The target is a bacterial ubiquitin-like domain-containing protein.

Target sequence: MSQISVTLVRADTNQEFDVELPDDASIQELLPALVKELGLPLTGPDGNQVAYELSNKRTGREYKEADSLGSAGTKSGDVLLLTSTFVAGARA

Starting nanobody, numbered sequentially along the chain: QVQLQESGGGLVQAGGSLRLSCAASGRTDGILSMGWFRQAPGKEREFVTAIRWRSGGTNYADSVKGRFTISRDNAKNTAYLQMNSLKPEDTAVYYCAGRALIDERLGIKLTYWGQGTQVTVSS

Computed backbone of the complex, before any changes:
């Protein structure tokens, strides 16, 4: 399992983190691990669920759940943006 | 998350010594290594030294070998950098860095940074 080094940025705070990630794991696997380590909320101010999305600043591309960093053409040194949205209907 | 708190910087004359400390707190159970980088004005940040947390194995940049010594106290989650025979060229902001394994199955690692401490070596 090869790894790539990227900068992860929380879009809401502009906080930056240097991470080493496998290039062949799915975004569906990676995102929950990152959210957990960073202590990011799973529910918003009104109790709505929070969904997290990852995009690449260089390419402008949003990663799909089934993508891997490798399949999406991610290069070491890339900046990945972590953004959140509220998902209607559920309380956590 | 891991928080790193640096201390020990300051002003010293060439040939003198300083000892830097970097204390880790929070979720420290996954720490793999700790070390220092430094950044002089107008230059890119450069590697200085690191210590593997469990084994104690060390690496040093060529420019500091023989003058700087890294050590750690696992019980206190603290790394130490003893800087001897300091030169004006060592003047920089010194940043503590820690690598931690945050997901063993996926092999995800995160690097945490301190805020930096100024070391100034006067001639």

All structures and binding changes described here are computational predictions, not experimental observations.

## Candidate 1: G107P

G107P, in the binder's CDR3 loop, is disfavored by the calculation, so the starting design remains the template, the best design so far. The backbone of Gly107 hydrogen-bonds to target Gln3, whereas proline only rests against it. Binder Lys109 also loses its bond to Gln3, though binder Leu106 gains contact with target Pro22. Proline has no backbone NH and restricts the chain's shape, which probably upsets these bonds.

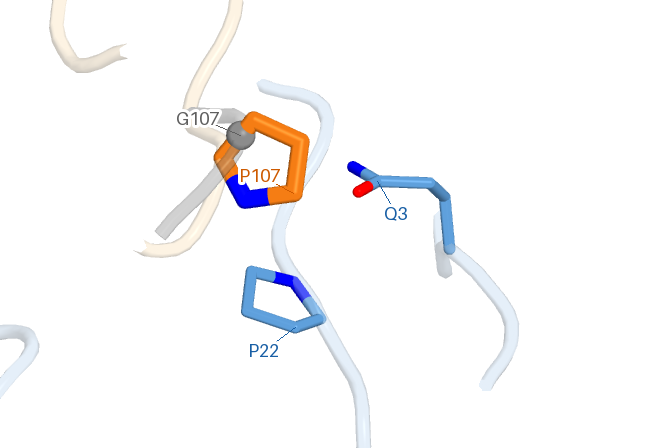
G107P beside target Gln3 and Pro22, with the old side chain in gray, the new one in orange and target residues in blue. In every panel, a dashed line is a polar contact in that particular model; some don't hold up in repeat predictions, and the text doesn't count them.

## Candidate 2: D103N

The CDR3 mutation D103N gives a predicted gain and becomes the template. Asp103 lies against Ala33 on a target helix, while asparagine instead touches and hydrogen-bonds to target Glu37. Binder Ile108 adds contact with target Leu34, although binder Gln1 and Tyr112 lose their bonds to Glu37 and binder Leu110 leaves target Val19. Replacing an acid with a neutral amide plausibly relieves repulsion from the glutamate.

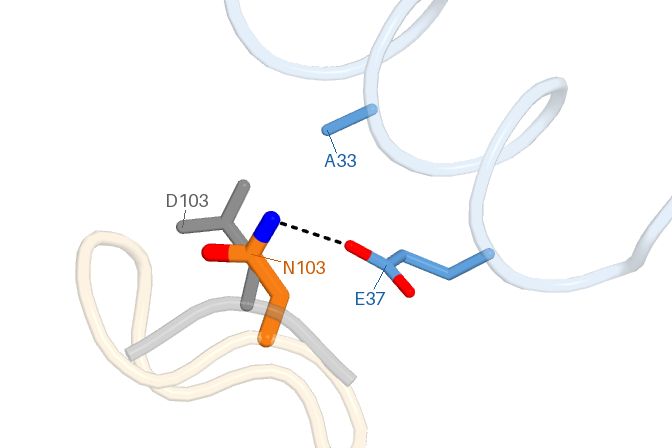
D103N with target Ala33 and Glu37.

## Candidate 3: I102F

A large predicted loss follows from I102F in CDR3, and the template keeps isoleucine. Ile102 sits against target Glu37; phenylalanine retains that contact and also reaches target Leu38. The contacts do not explain the loss, but a rigid ring may fit poorly against this part of the helix.

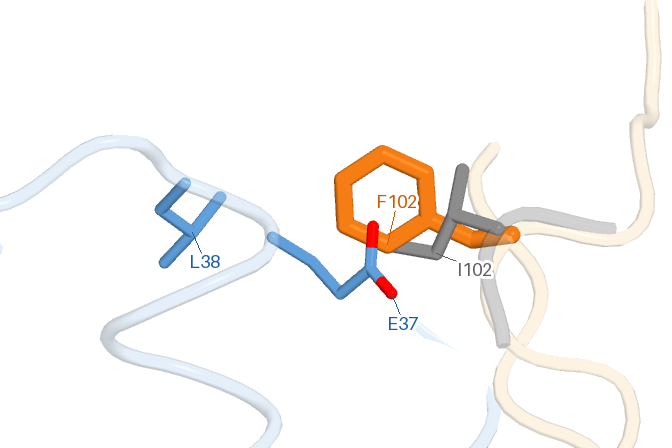
I102F with target Glu37 and Leu38.

## Candidate 4: I108Y

The calculation strongly disfavors I108Y, which is dropped. Ile108, in CDR3, nestles among target Leu21, Leu30 and Leu34, a hydrophobic patch spanning strand and helix. The tyrosine variant cannot be placed reliably, so its contacts are unknown. The patch probably suits a compact aliphatic group better than a large ring with a polar tip.

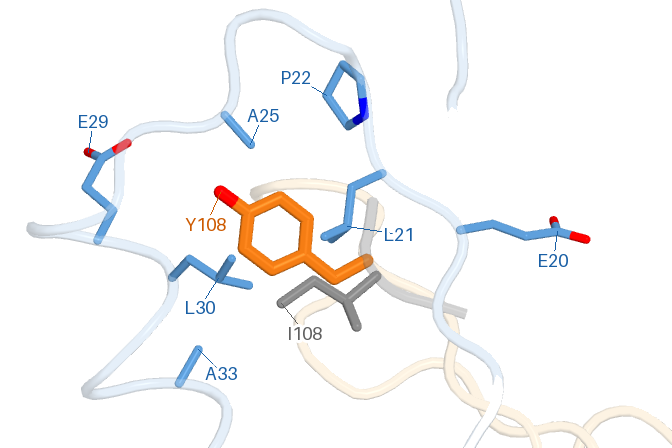
I108Y among target residues including Leu21, Leu30 and Ala33.

## Candidate 5: G107R

G107R leaves predicted binding about the same and is not adopted. Arginine keeps the backbone hydrogen bond that glycine makes to target Gln3 and adds no other contact. Together with the proline result, this suggests that the position has room for a side chain, provided the backbone can still bond.

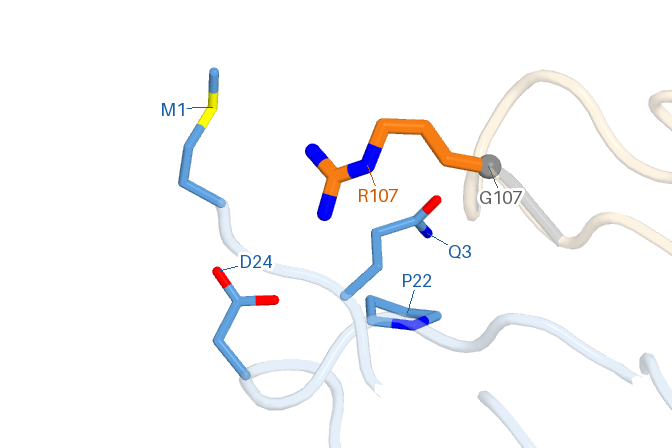
G107R near target Met1, Gln3, Pro22 and Asp24.

## Candidate 6: L110W

L110W, in CDR3, is essentially neutral in the calculation, and the template stands. Leucine touches target Phe17 and Leu38, and tryptophan extends this to target Leu8, Val19 and Glu37. Binder Gln1 now touches Glu37 and binder Tyr112 bonds to it again. However, binder Asn103 loses its hold on Glu37, and binder Ile108 leaves target Leu34. The wider footprint may simply trade one set of contacts for another.

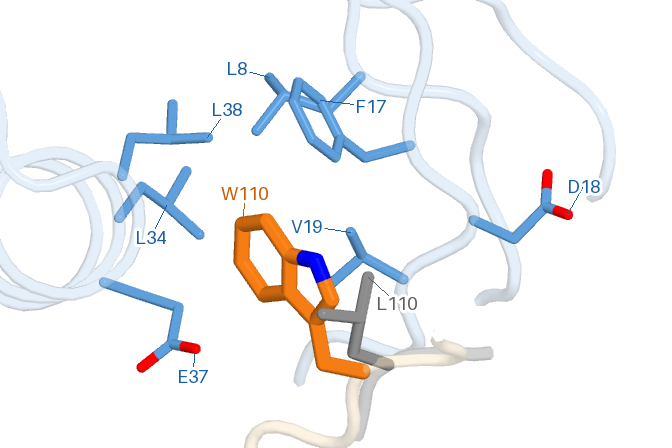
L110W among target residues including Leu8, Phe17, Val19, Glu37 and Leu38.

## Candidate 7: I102Y

I102Y produces a large predicted loss and is discarded. Tyrosine lies against target Glu37 as isoleucine does, while binder Leu110 shifts from target Phe17 to Val19. Since phenylalanine fares similarly, aromatic bulk is a likelier cause than the hydroxyl group.

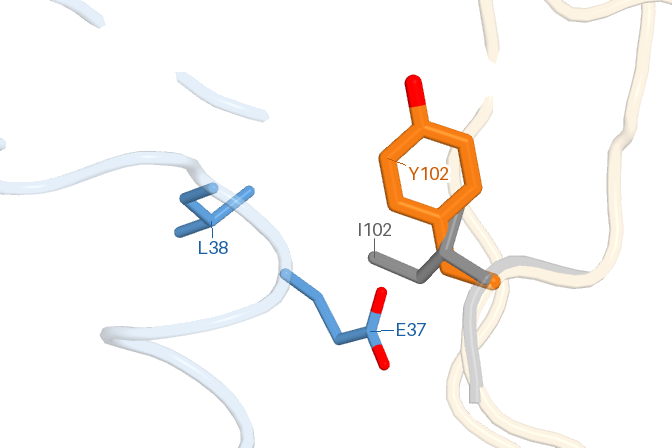
I102Y beside target Glu37 and Leu38.

## Candidate 8: I102T

I102T is disfavored by the calculation, so Ile102 stays. Threonine still touches target Glu37. Elsewhere, binder Gly107 loses its bond to target Gln3, binder Leu110 moves from target Phe17 to Val19, and binder Ile108 picks up target Ala33. Threonine is branched like isoleucine but smaller and polar, suggesting that branching alone is not enough.

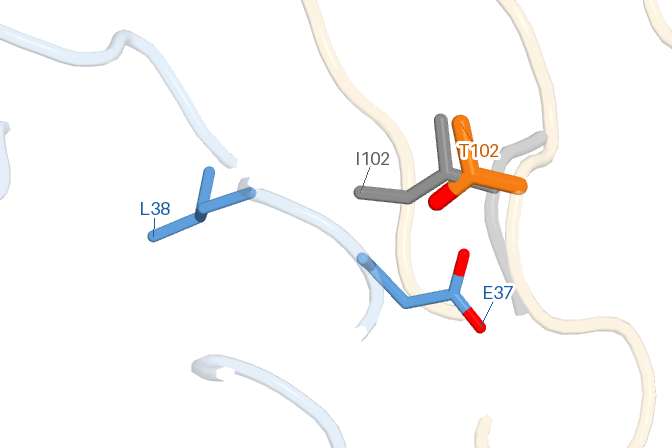
I102T next to target Glu37 and Leu38.

## Candidate 9: I102N

With I102N the result is a predicted loss, and the template is unchanged. Contact with target Glu37 persists, but neighboring binder Asn103 loses its hydrogen bond to that residue. Binder Ile108 and Leu110 shift as they do with threonine. The amide that suits position 103 seems a poor substitute for nonpolar surface at 102.

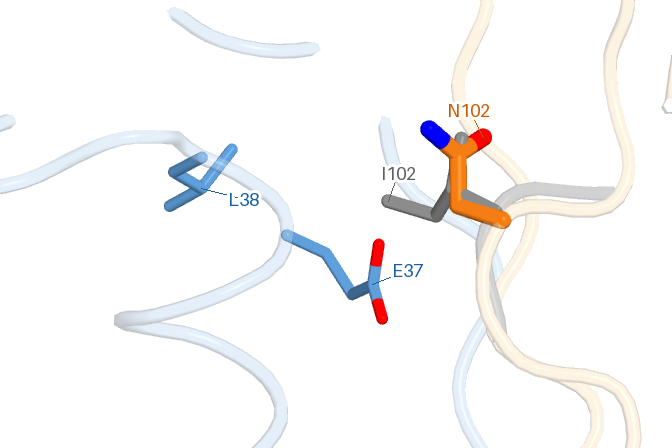
I102N alongside target Glu37 and Leu38.

## Candidate 10: R27N

The calculation is indifferent to R27N, in CDR1, and the mutation is not kept. Arg27 forms a salt bridge with target Glu37 in the starting design but only grazes it in the current template. Asparagine makes no lasting target contact, and there is apparently little left to lose.

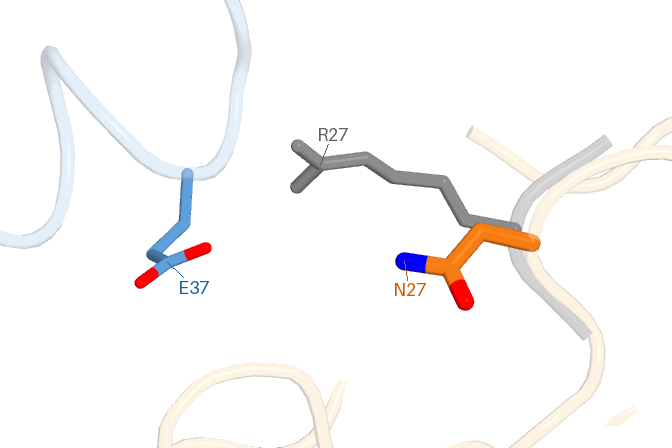
R27N with target Glu37.

## Candidate 11: R27G

R27G brings no appreciable predicted change, so Arg27 remains. Glycine gives up arginine's marginal contact with target Glu37 and forms no stable one of its own. Removing the side chain altogether supports the view that it contributes little in this template.

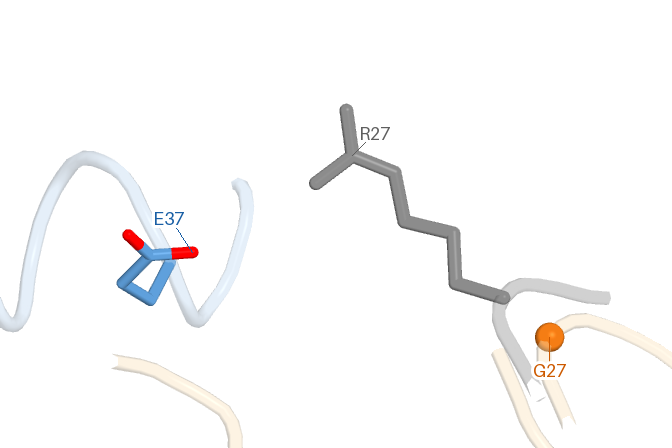
R27G shown with target Glu37.

## Candidate 12: I102K

The calculation disfavors I102K, and it is set aside. Like isoleucine, lysine leans on target Glu37, but it forms no salt bridge despite its opposite charge. Binder Ile108 gains contact with target Ala33. Every replacement tried at 102 still touches Glu37, so the preference for isoleucine probably reflects its shape and nonpolar character.

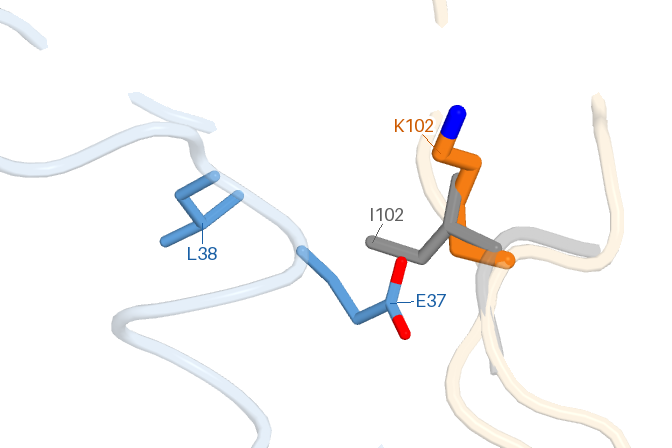
I102K near target Glu37 and Leu38.

## Candidate 13: K109S

K109S, in CDR3, comes out as a predicted loss and is not carried forward. Lys109 hydrogen-bonds to target Gln3, lies along target Glu20 and pairs with the Glu20 backbone. Serine keeps only the backbone pairing, and binder Gly107 also loses its bond to Gln3. The long side chain appears to help secure this stretch of the loop, and its charge may suit the nearby acid.

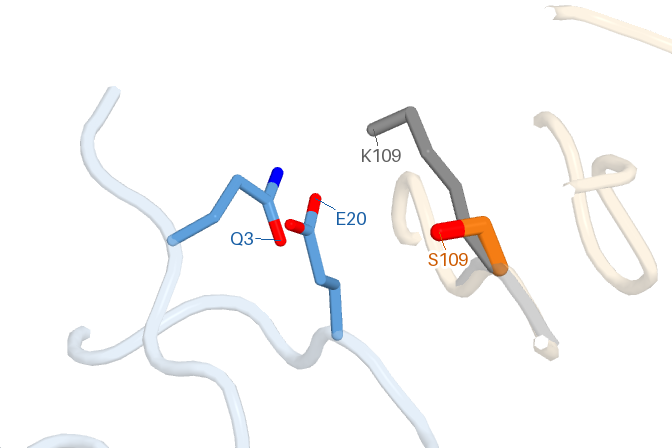
K109S with target Gln3 and Glu20.

## Candidate 14: T111I

Neither a predicted gain nor a loss comes from T111I in CDR3, and the template keeps threonine. Both residues form a backbone-to-backbone hydrogen bond with Asp18 on the target strand. Isoleucine also presses against Asp18 to no evident benefit, suggesting that this position works mainly through its main chain.

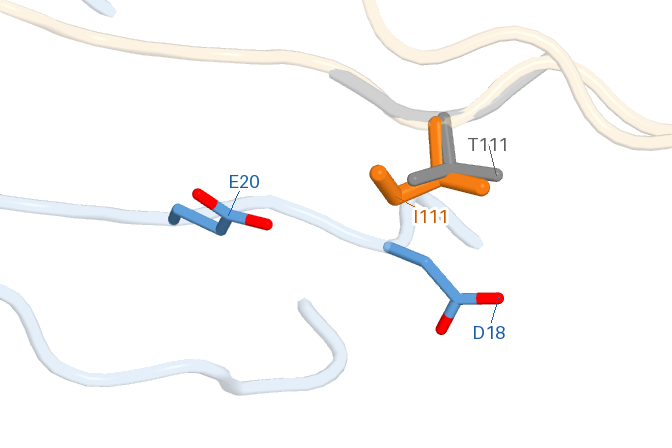
T111I beside target Asp18 and Glu20.

## Candidate 15: L110R

L110R is favored by the calculation and joins D103N in the template. Leucine contacts target Phe17 and Leu38, whereas arginine lies along the target strand against Phe17 and Val19. Its hydrocarbon stem can cover nonpolar surface, and its positive tip may complement this acidic target. No salt bridge appears, however, so the contacts alone do not establish the cause.

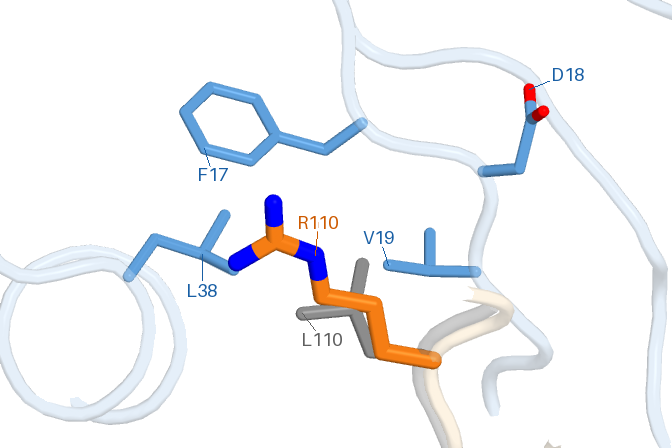
L110R with target Phe17, Asp18, Val19 and Leu38.

## Candidate 16: R110Y

Against the new template, R110Y is a predicted loss, so arginine stays. Tyrosine retains target Phe17 but trades target Val19 for Leu38, returning to the contacts leucine makes. Losing the positive charge may matter as well, since tryptophan reaches Val19 without improving on leucine.

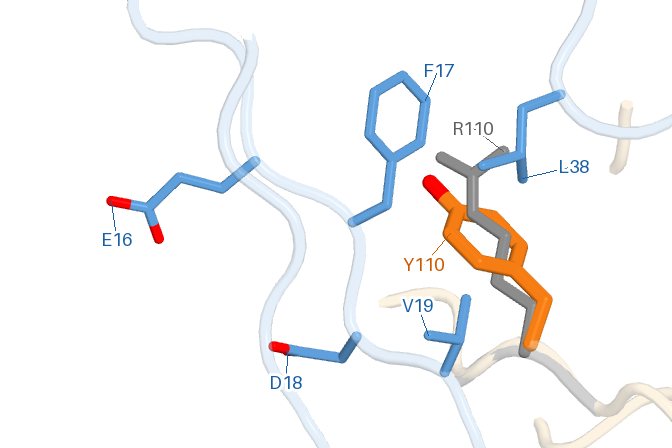
R110Y among target Glu16, Phe17, Asp18, Val19 and Leu38.

## Candidate 17: N103Q

Predicted binding holds about level with N103Q, and the template retains asparagine. Glutamine still touches target Glu37 but lacks the hydrogen bond to it. This suggests that the predicted gain from D103N owes more to removing a negative charge than to making that bond.

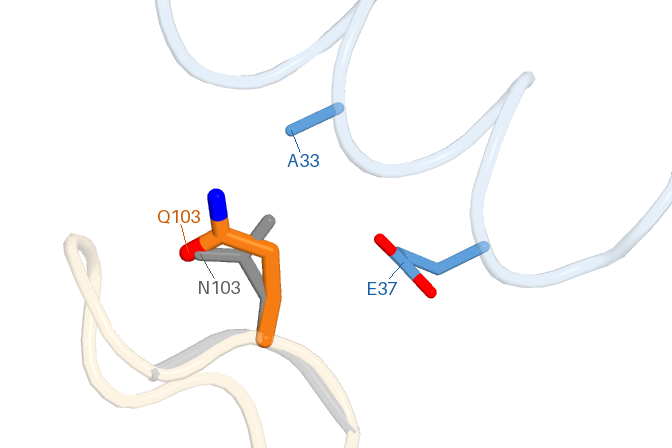
N103Q beside target Ala33 and Glu37.

## What the target wants

The best design carries D103N and L110R, which together give a large predicted gain over the start, and its interface is modelled with confidence.

Final sequence: QVQLQESGGGLVQAGGSLRLSCAASGRTDGILSMGWFRQAPGKEREFVTAIRWRSGGTNYADSVKGRFTISRDNAKNTAYLQMNSLKPEDTAVYYCAGRALINERLGIKRTYWGQGTQVTVSS

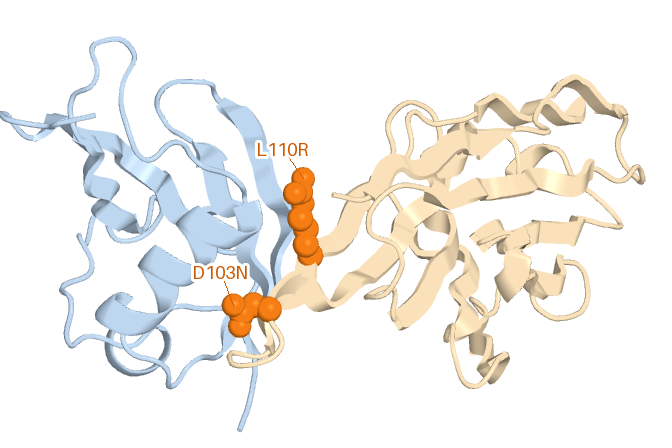
The final complex, with the target in pale blue, the binder in pale orange and the side chains changed by D103N and L110R as orange spheres.

The predictions favor a binder whose CDR3 pairs with the target's strand while covering the adjacent helix. Along the strand, the backbones of binder residues 109 and 111 bond to target Glu20 and Asp18, and binder Gly107 and Lys109 hold target Gln3. Lysine is preferred to serine at 109, and arginine is the best residue tried at 110. Toward the helix, the calculation favors isoleucine at both 102 and 108, against target Glu37 and the leucine patch respectively, and a neutral amide at 103.

Binder Arg99 and Arg105 form salt bridges with target Glu20 and Glu29, binder Leu106 covers target Leu30, and framework Trp113 bonds to target Asp18, though no mutation tests these contacts. Binder positions 27 and 111 tolerate the substitutions tried.

The predictions argue most strongly against aromatic rings at 102 and tyrosine at 108. They also disfavor polar or charged residues at 102, aspartate at 103 and proline at 107. Overall, they appear to reward good fit, intact backbone bonds and charge suited to an acidic surface more than extra contacts from a bulkier side chain.